# Mutating a minibinder against a DUF4376 domain-containing protein

The target is a DUF4376 domain-containing protein from Rhodospirillales.

Target sequence: MPAALAPFEVAGADIEPVPAGGLTPPPALQAYRLALRAEVDVIRDSHIAAGVPVDLGGGLVFTVDTRNDTDFRNILGLTTFALLAITAQAENVLIPFRAADDLTRLLTPEQVIGLSQAVTMRVAALYAVAWEGKAAIDAADTHTALDLLDLDAGWPT

Starting binder, 69 residues: MSERFIEAIAKMLMEKLKSSDYSSDNQDEAKSLIDEVFSGSDDSFSEEEIKELKEELFKRMLKILENSR

Here is the predicted structure of the unmutated complex.
Amino acid sequence: MPAALAPFEVAGADIEPVPAGGLTPPPALQAYRLALRAEVDVIRDSHIAAGVPVDLGGGLVFTVDTRNDTDFRNILGLTTFALLAITAQAENVLIPFRAADDLTRLLTPEQVIGLSQAVTMRVAALYAVAWEGKAAIDAADTHTALDLLDLDAGWPT
Amino acid sequence: MSERFIEAIAKMLMEKLKSSDYSSDNQDEAKSLIDEVFSGSDDSFSEEEIKELKEELFKRMLKILENSR
């Protein structure tokens, strides 16, 4: 259980959720679940780092670098500038953007916002697949069931 | 018991060793973490199977450590 039922520290500093059904799983089974959940995070993060393909119309088809915090800060900064340009009625200014192929494209503010939306939607979809994988791990009650899970399934291309 | 189990657990325990600032000579900490994995009753494994799994897990952790040097 999340700490939402208690005012947080009442039961102690390191509150563990109570498993459904009231039984404590064997330590080795729980360790296996935790290890596979960590593997799902690694896979999710590798898909994020691979970049986001976008099609902004007008022949603007390229991959956006999403490798690290610097790439995401650049996207945020460009999105902020694009919103300010639209507010200032400068919607036709051209904003240079360097894609994953190291070629610079000139984007309108609306196209920058479309790029940001595509990145946000892709990352959200990757987190949703990770959540589904973790739910499947938590639902698997035996080592054999965990062995059979395909952690590579369901990831968007 | 699959190699997937051994590999997954070994990787996780090596990450715990890294975050505890262990030295490369502290094999006792690795054995303690392995013992913790099997510390309760577990009908999935016989005592002989647990012994074999602990040995395989320790070997895999040492291999990961050697590859990281």

All structures here, and all gains, losses and ties, are computational estimates rather than measurements.

## Round 1: A8Q

The A8Q variant is predicted to be a worse binder than the starting design, which remains the baseline. In binder helix 1, A8 packs against target Y32. Glutamine is longer and more polar, but the variant yields no reliable pose to show why it fares worse.

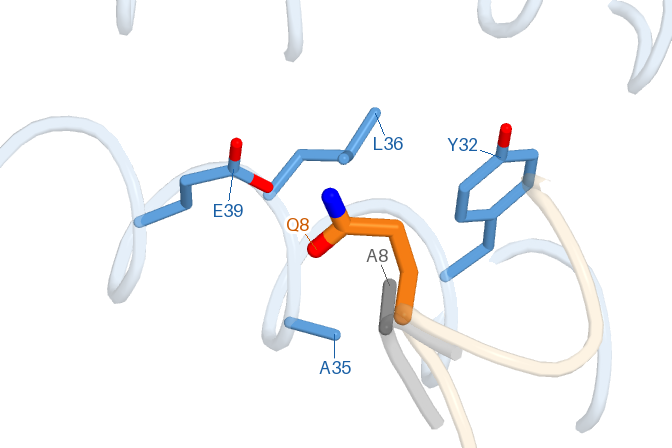
A8Q overlaid on the earlier pose, with the old side chain gray, the new one orange, and target Y32, A35, L36 and E39 blue. Throughout, dashed lines are the polar contacts of just the one model drawn; the discussion ignores those that don't recur across predictions.

## Round 2: S68A

Once S68A is in place, the binder is expected to bind about as before, and the baseline stays. Neither serine nor alanine keeps steady contact with the target from this spot in helix 3, which probably explains the tie.

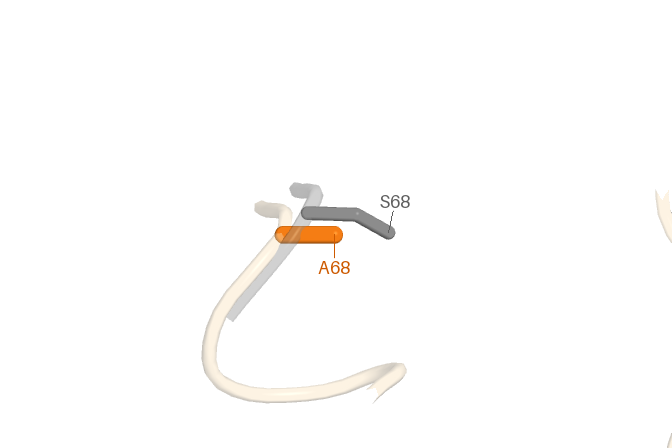
S68A, with no target residue near enough to draw.

## Round 3: F5D+F45Y

With F5D+F45Y, the predicted hold on the target is far weaker, so both are dropped. F5 in helix 1 lies against target Y32 and H143, and the binder's loop residue F45 also meets H143. Replacing a ring with a charged aspartate plausibly spoils this aromatic cluster, though there is no dependable pose and F45Y may contribute.

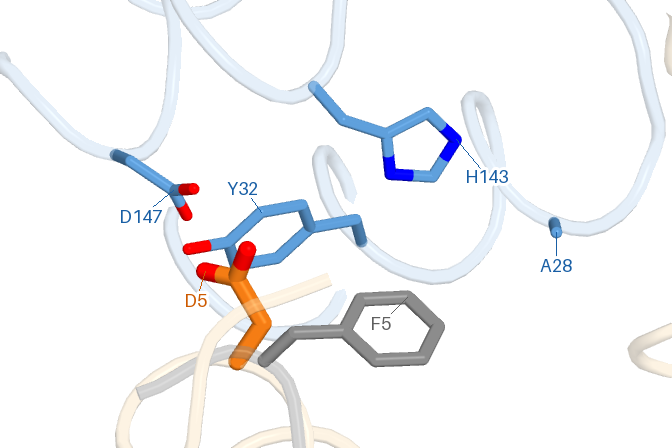
F5D overlaid on the earlier pose, beside target A28, Y32, H143 and D147.

## Round 4: A8K+F38Y

Carrying A8K+F38Y, the binder forms a far weaker modelled interaction than the baseline, which stands. The pair puts a charge where A8 meets target Y32 and a hydroxyl on F38, which rests on target A28 from helix 2. The pose becomes uncertain, and either change could be responsible.

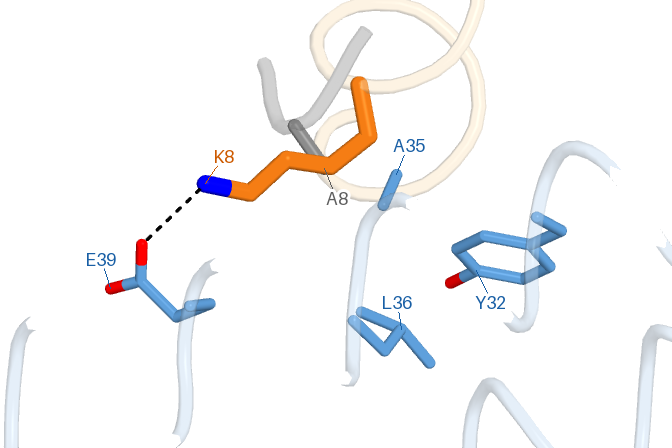
A8K with target Y32, A35, L36 and E39.

## Round 5: S2A

The S2A variant looks like a worse binder in the prediction and is set aside. Alanine cannot keep the hydrogen bond from loop residue S2 to target D147, and the binder shifts. Its L13, K16 and L33 reach target P25, while F5, M12 and D42 lose target H143, L34 and P26, respectively. The bond may help seat this version of the binder.

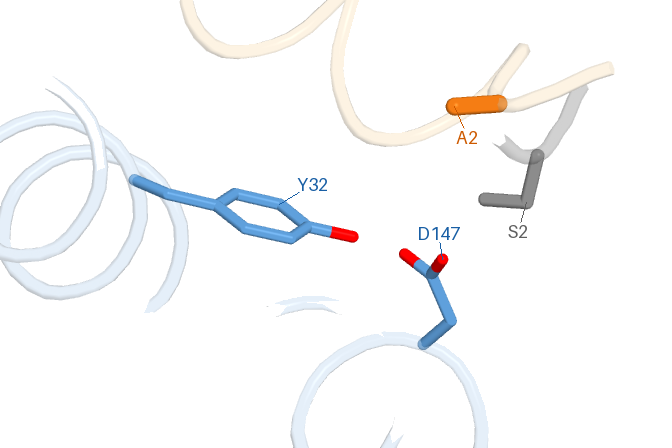
S2A with target Y32 and D147.

## Round 6: V37Y+D42M

Once V37Y+D42M is introduced, predicted binding is far looser, and neither is kept. V37 in helix 2 packs on target A28 and A31 and forms a backbone-to-backbone hydrogen bond with A28, while binder loop residue D42 touches target P26. Tyrosine may be too bulky for so close an approach, but no trustworthy pose separates its effect from methionine's.

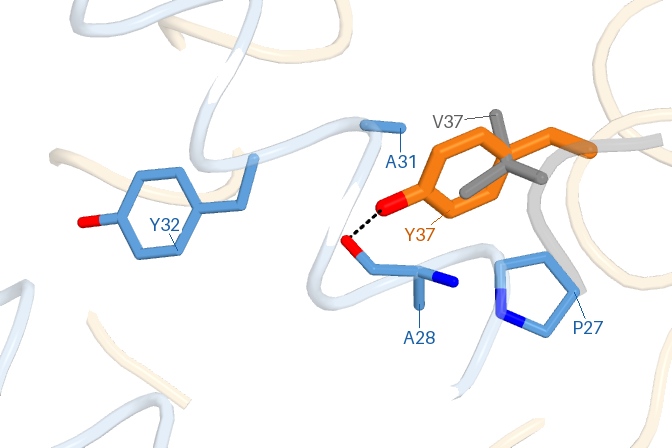
V37Y with target P27, A28, A31 and Y32.

## Round 7: F5Q+V37Y

With F5Q+V37Y, the binder is predicted to hold on far less firmly, leaving the baseline unchanged. Glutamine removes the ring facing target Y32 and H143, and tyrosine again adds bulk beside target A28 and A31. No convincing pose emerges. Both V37Y variants fare badly, but each carries another mutation.

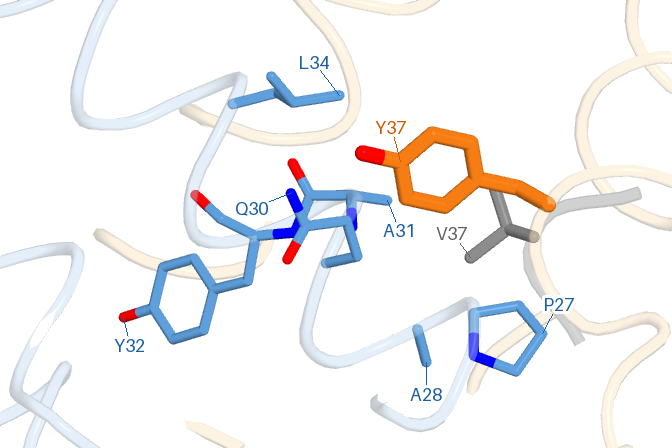
V37Y overlaid on the earlier pose, beside target P27, A28, Q30, A31, Y32 and L34.

## Round 8: I9V

Carrying I9V, the binder forms a stronger predicted interaction and becomes the baseline. Valine keeps isoleucine's packing on target A31 and Y32 with one carbon fewer. Nearby, binder F5 gains target A28, while A8 eases off Y32. The smaller side chain may let helix 1 settle more favorably.

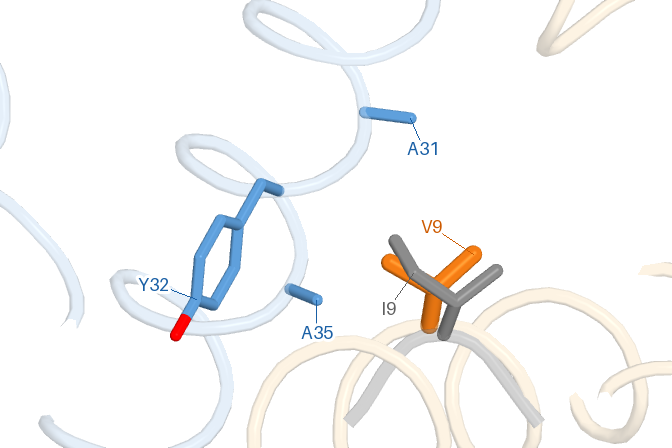
I9V with target A31, Y32 and A35.

## Round 9: F5I+F45H

The F5I+F45H variant is computed to be a far worse binder than the I9V baseline and is discarded. Both phenylalanines contact target H143, and F5 also covers target A28 and Y32. Isoleucine lacks a flat face and histidine is more polar, so either could disturb the packing, though the pose is too uncertain to tell.

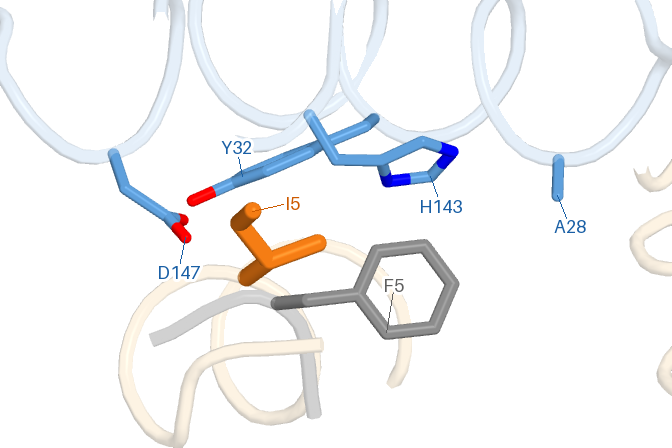
F5I overlaid on the earlier pose, beside target A28, Y32, H143 and D147.

## Round 10: F5M

Once F5M is made, the binder is expected to bind more loosely, so F5 stays. Methionine still reaches target A28, Y32 and H143, but binder R4 loses its packing on Y32. This isolated change suggests that a rigid aromatic ring suits the site better than a flexible hydrophobic chain.

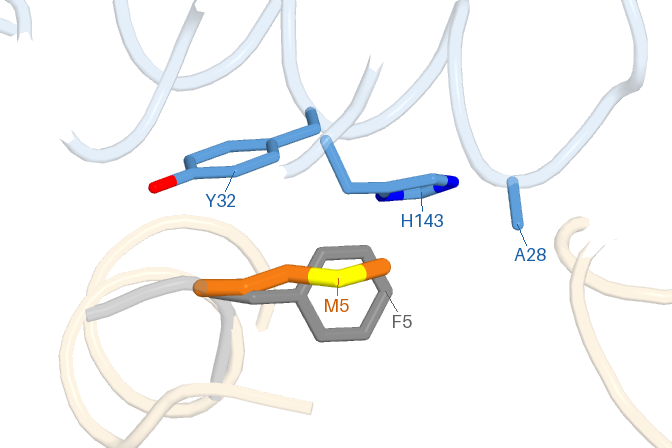
F5M with target A28, Y32 and H143.

## Round 11: R4H

With R4H, the modelled hold is far weaker, and arginine is retained. From helix 1, R4 packs on target Y32 and hydrogen bonds to the backbone of target L146, D147 and L149. Histidine only grazes Y32 and D147, and the pose moves. Shorter and mostly uncharged, it probably cannot satisfy those backbone carbonyls.

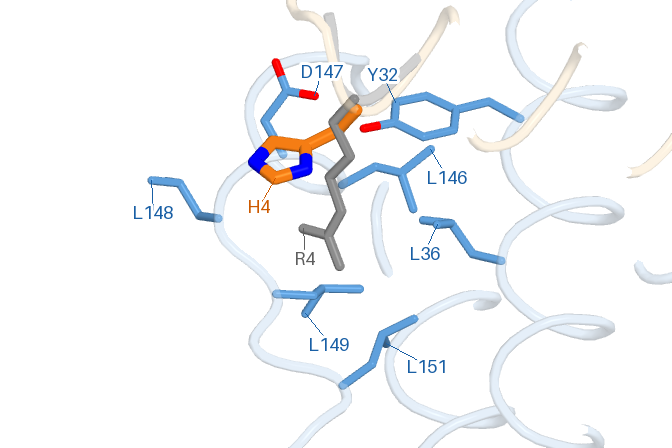
R4H with target Y32, L36, L146, D147, L148, L149 and L151.

## Round 12: S2R+F45S

Carrying S2R+F45S, the binder has a weaker predicted interaction than the baseline, which is kept. Arginine only brushes target D147, as S2 does in this baseline, and serine gives up F45's packing on target H143. The binder shifts, and its R4 leaves target Y32. The missing ring is a plausible cause, but is not tested alone.

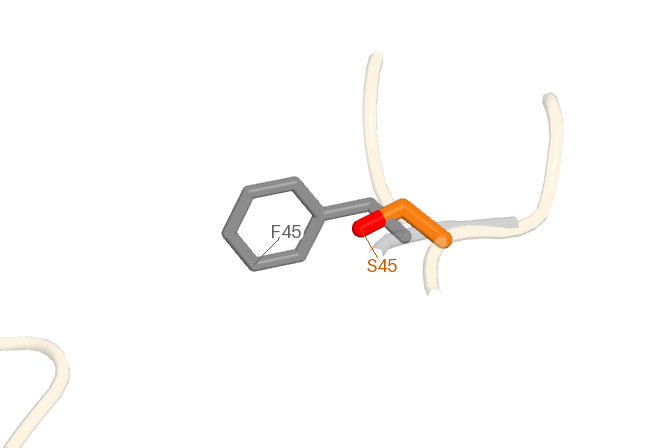
F45S with the old binder overlaid on the new pose and no target residue near enough to draw.

## Round 13: R4K+M12W

The R4K+M12W variant looks like a better binder in the model and becomes the baseline, retaining I9V. Lysine preserves the hydrogen bonds to the backbone of target L146, D147 and L149, and packs on target Y32, L36 and D147. In helix 1, tryptophan covers the same target A31, L34 and A35 as methionine, with a broader nonpolar face. Either or both could supply the gain.

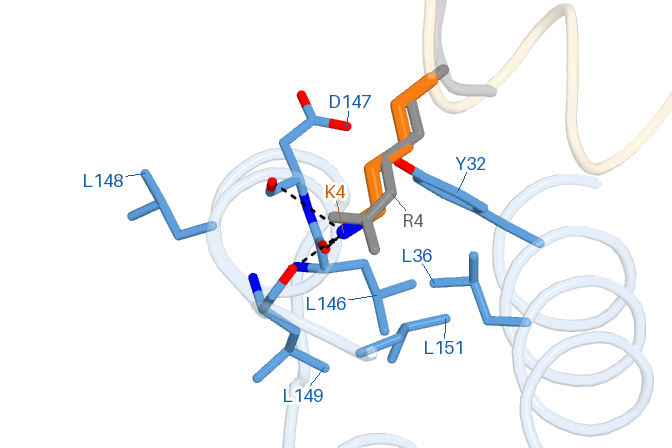
R4K with target Y32, L36, L146, D147, L148, L149 and L151.

## Round 14: A8Q+N67E

Once A8Q+N67E is added, predicted binding is about the same, and the baseline stays. A8 only skims target Y32, A35 and L36, whereas glutamine packs on target L36 and E39. Binder K11 gains a salt bridge to E39, but K4 loses L36, so the changes may cancel. Position 67 in helix 3 has no steady target contact before or after.

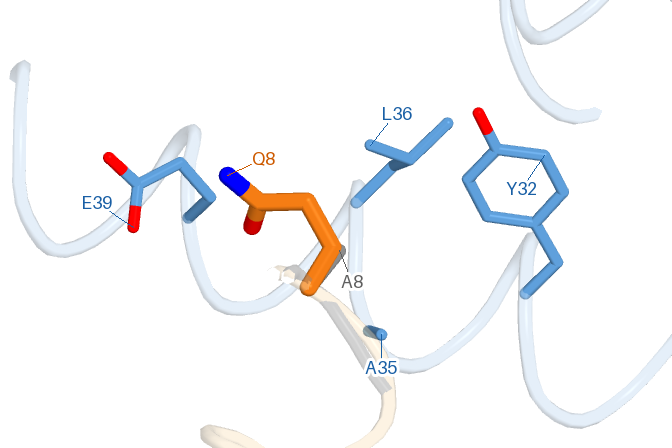
A8Q with target Y32, A35, L36 and E39.

## Round 15: A8Q

With A8Q alone, the binder is expected to hold about as firmly as the baseline, so A8 remains. The same contacts are exchanged around target L36 and E39, suggesting that N67E adds little. A mutation that is harmful in round 1 is neutral here, so its effect evidently depends on the surrounding binder residues.

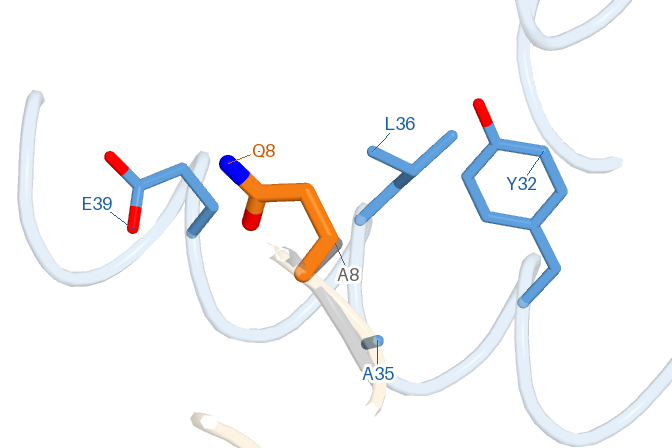
A8Q on its own, with target Y32, A35, L36 and E39.

## Round 16: S2Y+W12L

Carrying S2Y+W12L, the binder forms a weaker computed interaction, and both are dropped. Tyrosine loses the hydrogen bond that S2 makes to target D147 in this baseline. Leucine still meets target A31, L34 and A35, while binder A8 and V9 gain target Y32 and A31, respectively. The smaller surface at position 12, the lost bond or both may outweigh those gains.

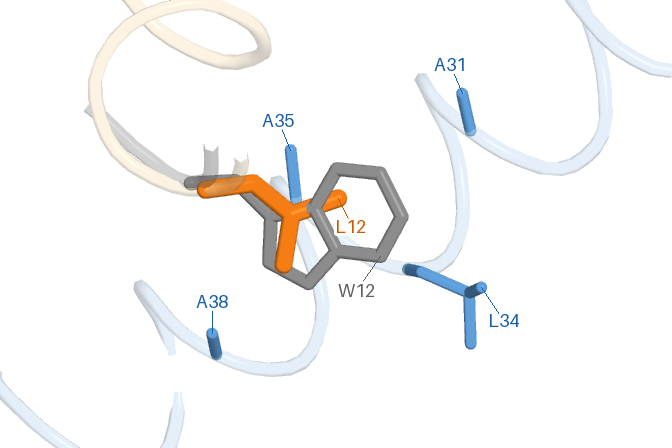
W12L with target A31, L34, A35 and A38.

## Round 17: K4A

The K4A variant is predicted to be a far worse binder, so lysine stays. No reliable pose is found. Alanine has neither the length to pack along target Y32, L36 and D147 nor an amine to bond with the backbone of target L146, D147 and L149. Together with R4H, this points to a long, positively charged side chain as an anchor.

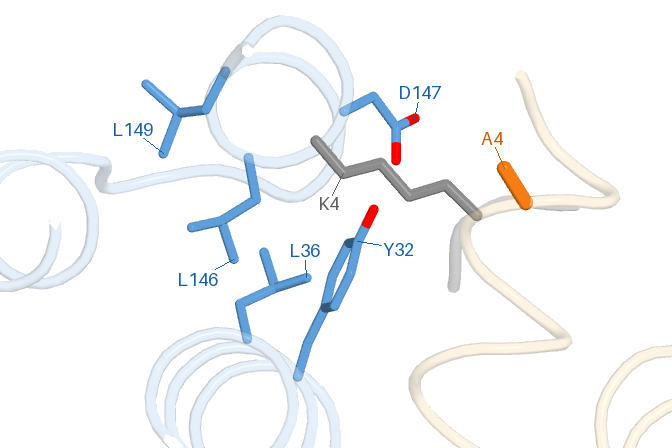
K4A overlaid on the earlier pose, beside target Y32, L36, L146, D147 and L149.

## Round 18: S2H+A8M

Once S2H+A8M is in place, the binder is predicted to bind more tightly and becomes the baseline. Histidine makes no steady target contact, so S2's bond to target D147 is dispensable here. Methionine packs on target Y32, L36 and E39. As with glutamine, binder K11 pairs with E39 and K4 loses L36. Methionine's nonpolar reach to Y32 could explain the gain, though S2H may contribute.

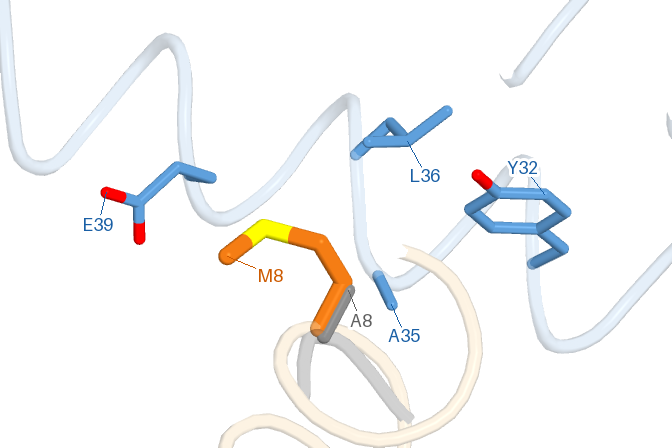
A8M with target Y32, A35, L36 and E39.

## The final design

The best design overall carries S2H+R4K+A8M+I9V+M12W. It has a confidently modelled interface and is predicted to bind far better than the starting design.

Final sequence: MHEKFIEMVAKWLMEKLKSSDYSSDNQDEAKSLIDEVFSGSDDSFSEEEIKELKEELFKRMLKILENSR

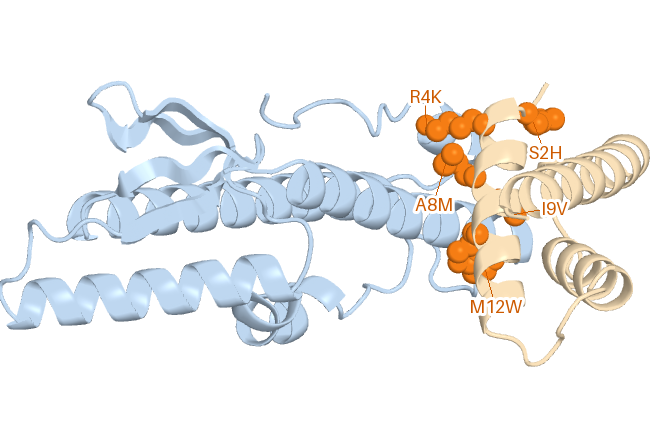
The final complex, with the target pale blue, the binder pale orange and side chains that differ from the start as orange spheres.

## What this target wants from a binder

The predictions favor a binder whose helix 1 lies along target A28 to E39, anchored by lysine or arginine at position 4 against the backbone of target L146, D147 and L149. They also favor phenylalanine at position 5, meeting target A28, Y32 and H143, and valine over isoleucine at position 9, against target A31 and Y32.

The best model adds methionine at position 8, across target Y32, L36 and E39, and tryptophan at position 12, over target A31, L34 and A35. Each arrives with another mutation, so its own benefit is uncertain. Binder K11 supplies a salt bridge to target E39.

Beyond helix 1, binder V37 and F38 cover target A28, D42 meets target P26, and S44 and F45 meet target H143. Keeping V37, F38, D42 and F45 is the cautious choice, although their replacements fare poorly only in the company of other mutations.

The predictions argue most clearly against a short, uncharged residue at position 4 and against losing the ring at position 5. Glutamine at position 8 is neutral at best, position 2 depends on context, and the changes tried at positions 67 and 68 offer no apparent gain.